Client: The target has an arginine on a helix, beside a leucine, facing acidic side chains on our nanobody. It is small ribosomal subunit protein bS20 from a Nitrospirota bacterium.

The target sequence is MAQKKLKRSISGLKRIRQSKKHNLVNTAVKSEIKTLVKKLNSAITTGVKEDIHSSLLKATRALSKASSSGVLHKNTSSRKISRISKSAHKVLSS

The starting nanobody is QVQLQESGGGLVQPGGSLRLSCTASESTYLIDSWGWYRQISGKERELVARIDLVDPKIDYSDSVKGRFTITRDNTKNTVYLQMNSLKRGDTAVYYCNARRFRGLSEEDIWGQGTQVTVSS

In silico complex, binder last:
Amino acid sequence: MAQKKLKRSISGLKRIRQSKKHNLVNTAVKSEIKTLVKKLNSAITTGVKEDIHSSLLKATRALSKASSSGVLHKNTSSRKISRISKSAHKVLSS
Amino acid sequence: QVQLQESGGGLVQPGGSLRLSCTASESTYLIDSWGWYRQISGKERELVARIDLVDPKIDYSDSVKGRFTITRDNTKNTVYLQMNSLKRGDTAVYYCNARRFRGLSEEDIWGQGTQVTVSS
């Protein structure tokens, strides 16, 4: 009883510390994704195909990684990837 | 659908050189890495050389480091494998592989393979 209670309390403190660290990491990942998508949209506007290709790959990898790590729901990441791919493809194929 | 076409295989003596080419049938805008694998008779397919296109980095297997060089010509949608100082142990079918994003997943695209034979 005392040992089980103590271990549960220690686990609780560890979980709180890990939750705060997890939120900081999630915010950084989401901020990085925003930056990458902004760079891609800028490249689409300027029409330089090599910049569009590079920016699309970076944004897609970041969105896929965010989904697999649980930072974004898979449906959210899939929709964002679909939207940015469609926007880029219109310019890359023109 | 993206297809890969390899060329450049053949028969060569030990110490010789070959250059393999792999050309994609259309734009490679979702391909995140390209590379070469080989299958030595009786063994599983193994990595030879690979380029990451997102964060440029080249990986070589230890068995080919210093002898093989992978390069890419983006304007021709082509990746090359320069193979120098070839040994009998390099005899294999060499496969081009491209990995591309398909939504949240990645898929592998494989070429048909080209035979490299190192024999005296």

How do they meet?

Consultant: Every structure and outcome here is a model's prediction, not a laboratory finding. Numbering runs sequentially along each chain, without an antibody scheme. That arginine, target R61, forms salt bridges with binder D32 in CDR1 and D52 and D55 in CDR2. Binder V54 and F101 pack against it and target L57. On either side, CDR1 reaches target H53 and L56, and CDR3 reaches target S64 and S78.

Client: What do I31L in CDR1 and F101H in CDR3 do to the strength of the complex?

Consultant: They weaken it greatly in the prediction, leaving no reliable pose. Binder I31 only grazes target L57, while F101 lies against L57, T60 and R61. A smaller, more polar histidine may cover that patch poorly, but either substitution could be responsible.

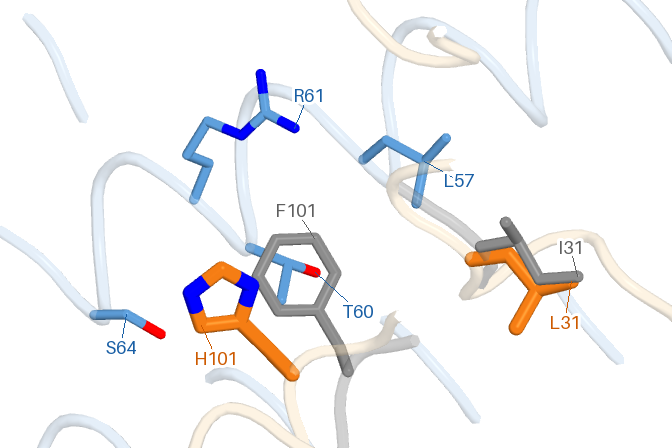
F101H and I31L near target L57, T60, R61 and S64, with old side chains gray, new ones orange and target residues blue. In every panel, a dashed line is a polar contact in that particular model; the text follows the consensus of the predictions, so the two can differ.

Client: Is binding gained or reduced with G103N in CDR3?

Consultant: Predicted binding is sharply reduced, with no credible placement. The glycine hardly reaches target I81. Asparagine adds bulk and restricts the backbone, which this version of the loop may not accommodate.

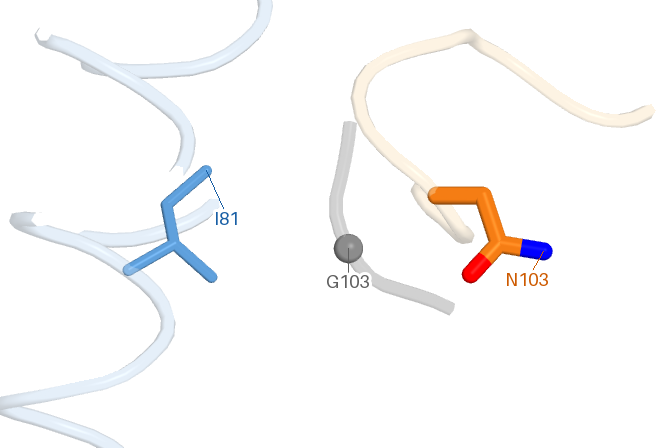
G103N beside target I81.

Client: Does L104I, next along CDR3, help or hurt?

Consultant: It helps, the model says. Isoleucine keeps leucine's backbone hydrogen bond to target S64 and its packing on K74, S77 and S78, and adds I81. Branching nearer the backbone seems to fit this surface better. This design becomes the parent sequence, the best so far and the basis for comparison.

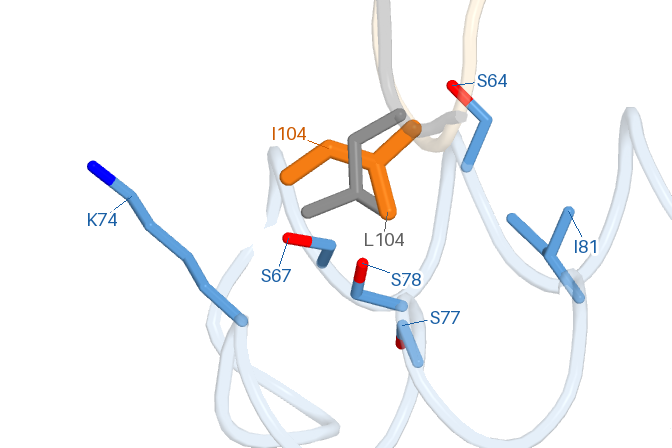
L104I among target S64, S67, K74, S77, S78 and I81.

Client: Is F101M deleterious to binding?

Consultant: Yes, severely so in the prediction, and the pose becomes uncertain. In the parent sequence, the ring rests on target L57, T60, R61 and S64. Methionine is also hydrophobic, so the flat, rigid shape probably matters.

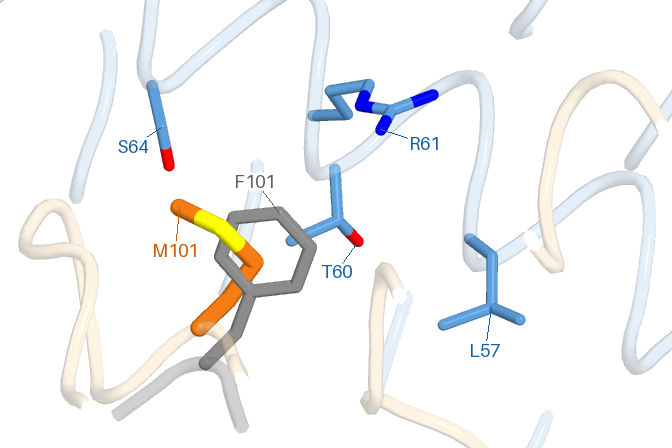
F101M with target L57, T60, R61 and S64.

Client: What happens to affinity when G103N is introduced alongside I104?

Consultant: Predicted affinity rises. Where glycine just brushes target T60 and I81, asparagine hydrogen-bonds to S78, including its backbone, and to S82, and packs on S78 and I81. An amide suits serine hydroxyls well. Only L104I separates this from the earlier G103N design, so I104 may position the loop for these bonds. N103 joins the parent sequence.

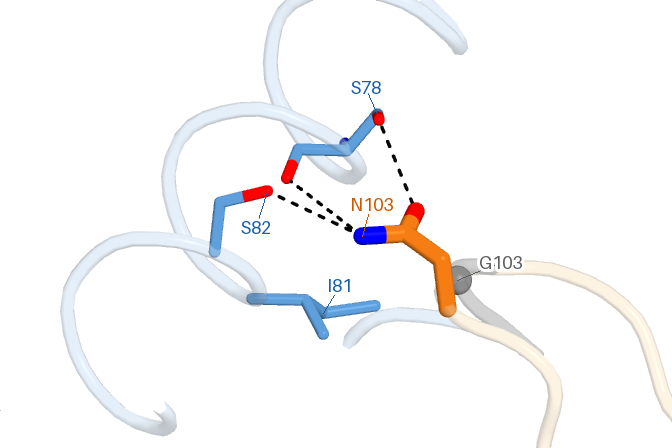
G103N facing target S78, I81 and S82.

Client: What do L30I in CDR1 and N103V do to the complex?

Consultant: They greatly weaken the modelled complex, which has no dependable pose. Binder L30 lightly touches target H53, L56 and L57. Valine cannot make the side-chain hydrogen bonds of N103, a plausible cost, though the two effects can't be separated.

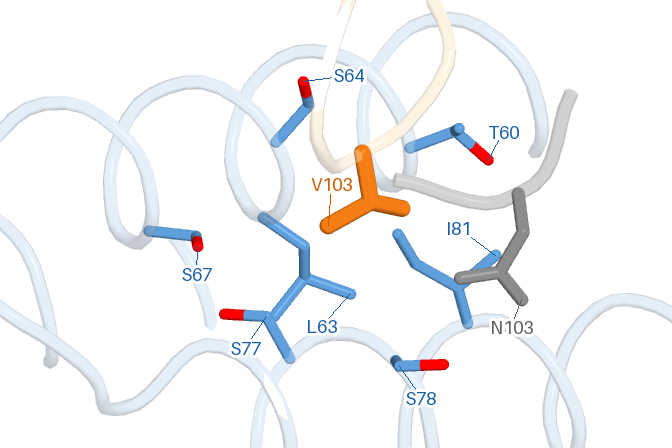
N103V, overlaid on the earlier pose, near target T60, S64, S78 and I81.

Client: Is binding gained or reduced with I31V?

Consultant: Much reduced, by prediction. Both side chains merely graze target L57, but binder N103 loses its packing on S78 and its bonds to the S78 backbone and S82, touching S64 instead. Trimming CDR1 may shift how CDR3 sits.

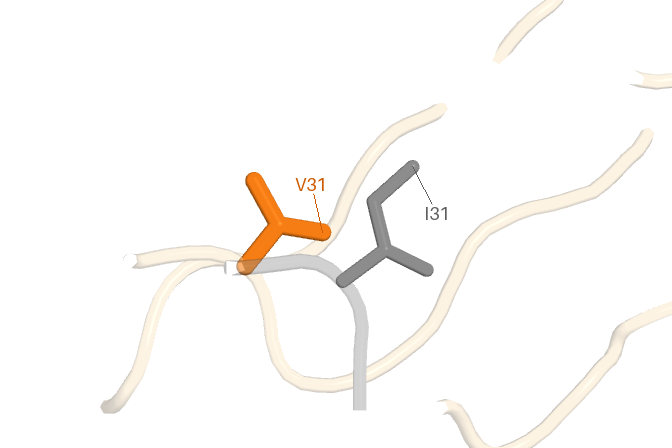
I31V, with no target residue close enough to draw.

Client: Do Y29D in CDR1 and N103K help or hurt?

Consultant: They are predicted to hurt badly, with no convincing complex. Binder Y29 packs on target H53 and L92, and its backbone bonds to H53. Aspartate removes the ring, while lysine replaces the serine-binding amide with a positive charge near an already basic target. Either could do the damage.

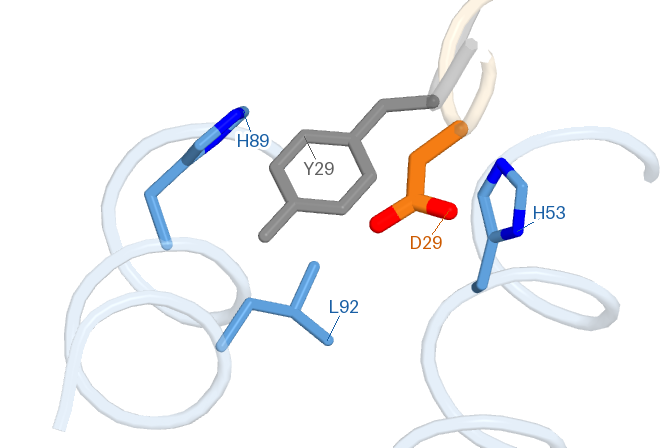
Y29D, superimposed on the earlier pose, near target H53, H89 and L92.

Client: Is D52N in CDR2 deleterious?

Consultant: Yes, strongly in the model, which cannot place the binder with confidence. Asparagine keeps roughly aspartate's shape but lacks the charge for the salt bridge to target R61, so that charge appears valuable.

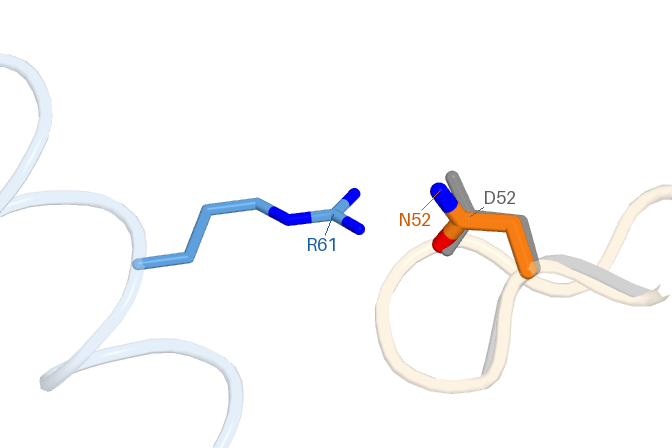
D52N, set on the earlier pose, beside target R61.

Client: What happens to affinity with F101W?

Consultant: Expected affinity falls steeply, and no clear pose emerges. Tryptophan is aromatic too, but may be too large for phenylalanine's place against target L57, T60 and R61. Together with the methionine design, this suggests a tight demand on shape.

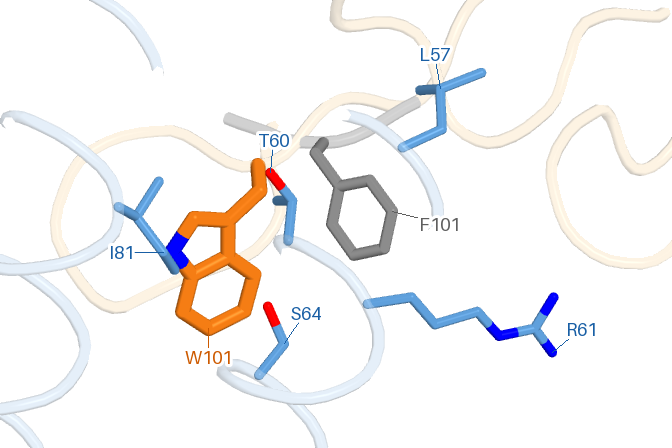
F101W with target L57, T60, R61, S64 and I81.

Client: What does Y29V alone do to the strength of the complex?

Consultant: It weakens it greatly in the prediction, and the placement becomes unreliable. Valine is hydrophobic, but probably too short to span target H53 and L92 as tyrosine does.

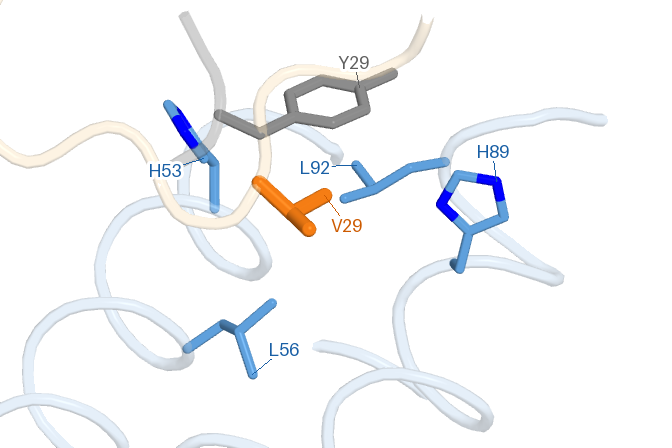
Y29V near target H53, L56, H89 and L92.

Client: Is binding gained or reduced with Y29S?

Consultant: Computed binding is heavily reduced, again without a settled pose. Serine offers a hydroxyl, and its backbone could in principle still bond to target H53. The ring's packing looks like the common loss at this position.

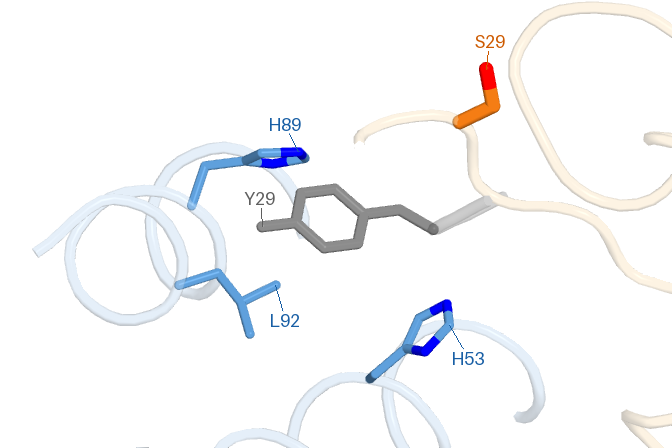
Y29S, overlaid on the earlier pose, near target H53, H89 and L92.

Client: Do I31V and E106Q, the latter in CDR3, help or hurt together?

Consultant: They help greatly in the prediction, and both enter the parent sequence. Binder V31 still only skims target L57, and position 106 has no lasting target contact before or after. However, binder L30 now packs on L56 and L57 and takes over the backbone bond to H53 from Y29. Since I31V alone does badly, E106Q makes the difference in this pairing, though it isn't tested by itself. The contacts don't explain how.

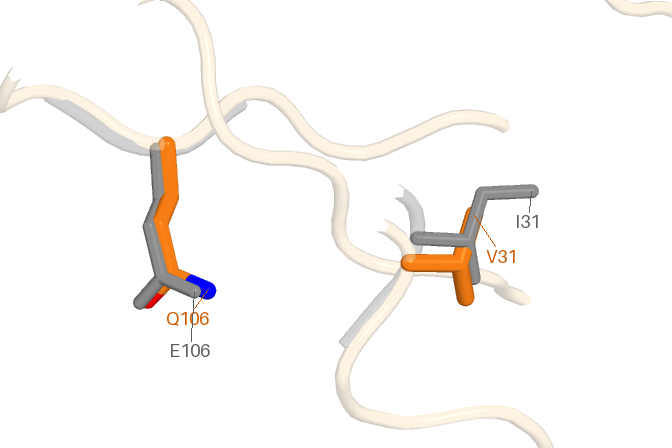
I31V and E106Q, with no target residue near enough to show.

Client: Are L30M and N103V deleterious together?

Consultant: Yes, the predicted loss is large, with no trustworthy pose. Flexible methionine may sit less well on target L56 and L57, and valine again gives up the side-chain bonds to S78 and S82. Neither can be blamed individually.

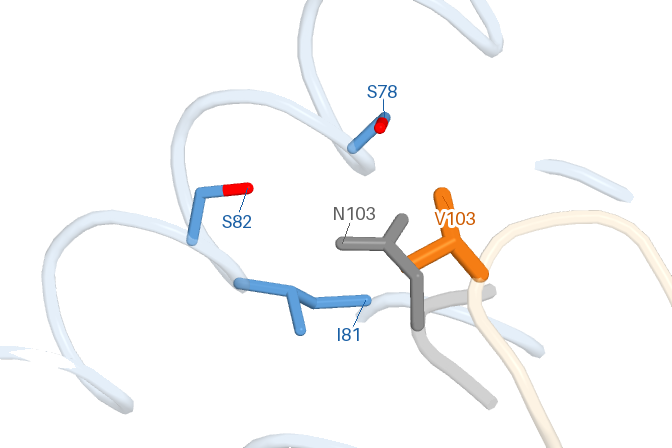
N103V, superimposed on the earlier pose, near target S78, I81 and S82.

Client: What happens to affinity with D55E in CDR2 and N103G?

Consultant: Predicted affinity falls. Glutamate keeps the charge, yet the salt bridge to target R61 fades to a glancing contact, perhaps because the side chain is too long. Glycine loses the bonds to S78 and S82 and only skims T60 and I81. Binder Y29 gains packing on target L92, which evidently doesn't offset the combined loss.

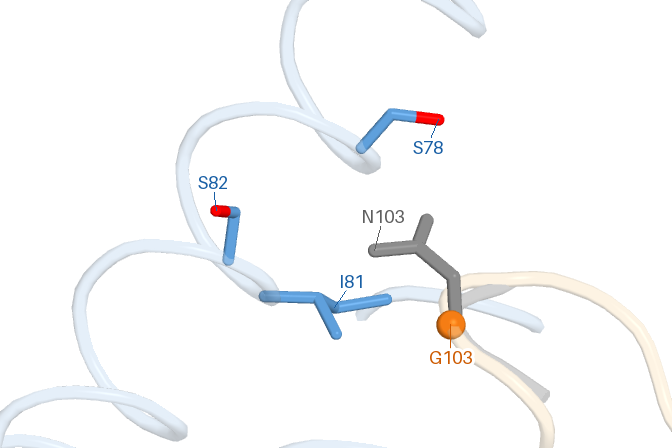
N103G beside target S78, I81 and S82.

Client: What does L30I alone do to the complex?

Consultant: It greatly weakens it in the model, leaving the pose unresolved. Leucine bonds to target H53 through its backbone and packs on L56 and L57. Branching nearer the backbone may disturb that fit, so even isomers are not interchangeable.

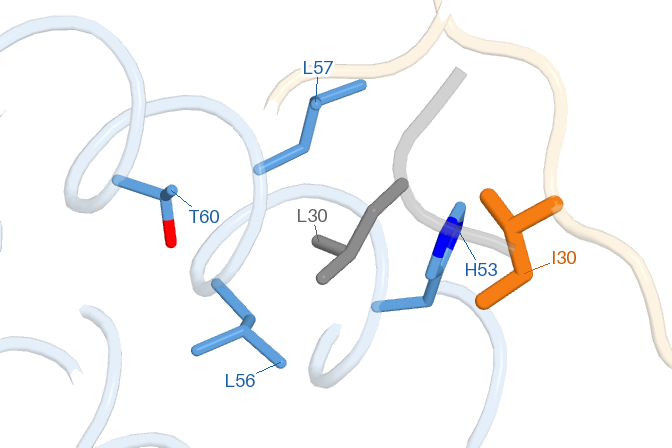
L30I, set on the earlier pose, near target H53, L56, L57 and T60.

Client: Is binding gained or reduced with I104Y?

Consultant: Predicted binding is greatly reduced, with no firm placement. Isoleucine nestles against target K74, S77, S78 and I81, with its backbone bonded to S64. A long aromatic side chain probably overfills a space that accepts leucine and favors isoleucine.

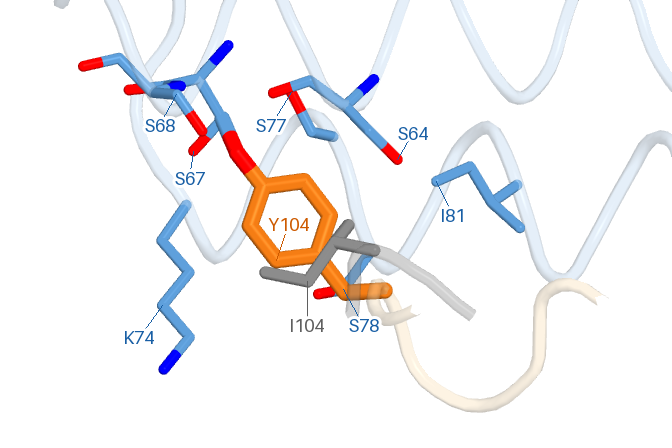
I104Y among target S64, S67, S68, K74, S77, S78 and I81.

Client: Does D52Y help or hurt?

Consultant: It hurts, according to the model. The salt bridge to target R61 goes, and tyrosine finds no stable contact. Binder D32 loses its packing on R61, while L30 loses its bond to H53 and gains packing on T60. As with asparagine, the missing charge is a likely cause, though the contacts don't show why tyrosine costs less.

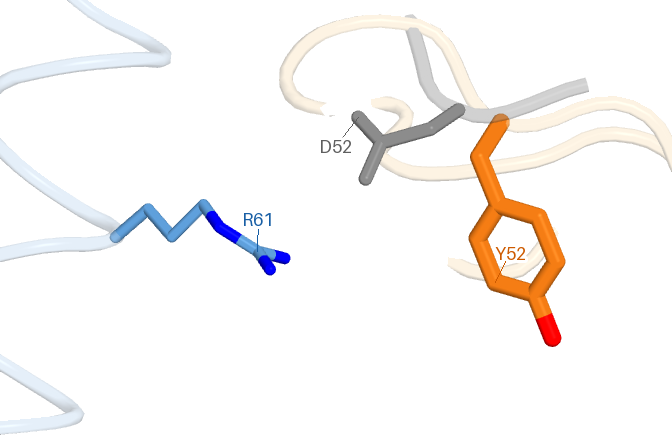
D52Y beside target R61.

Client: Which design is best overall?

Consultant: The one carrying I31V, G103N, L104I and E106Q. It is predicted to bind far better than the start, with a confidently modelled interface.

Its sequence is QVQLQESGGGLVQPGGSLRLSCTASESTYLVDSWGWYRQISGKERELVARIDLVDPKIDYSDSVKGRFTITRDNTKNTVYLQMNSLKRGDTAVYYCNARRFRNISQEDIWGQGTQVTVSS

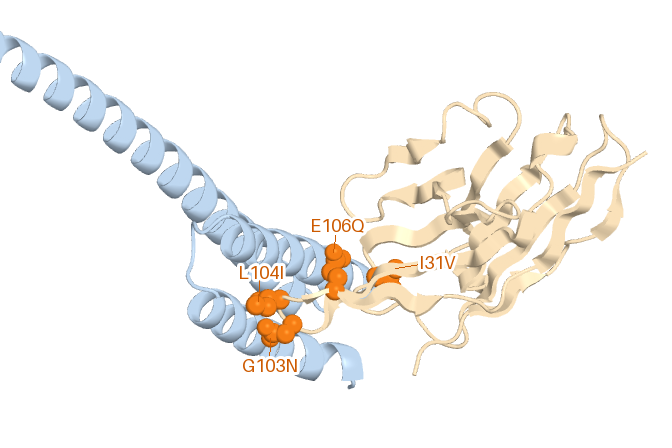
The final complex, with the target pale blue, the binder pale orange and side chains that differ from the start as orange spheres.

Client: What does this target want from a binder?

Consultant: The predictions favor aspartates at binder positions 32, 52 and 55 around target R61, with V54 and F101 packing on R61 and L57. D32 and V54 are never varied, so their importance rests on contacts alone. Toward target H53 and L56, the model prefers tyrosine's ring at binder position 29 and leucine at 30. Toward target S78, I81 and S82, it prefers an amide at binder position 103 beside a compact isoleucine at 104. N103 helps only with I104 present, and V31 only with Q106, so keep those together.

The predictions argue against removing the charge at binder position 52, shrinking Y29, rebranching L30, putting a bulky ring at 104, or exchanging F101 for a flexible chain or a larger ring.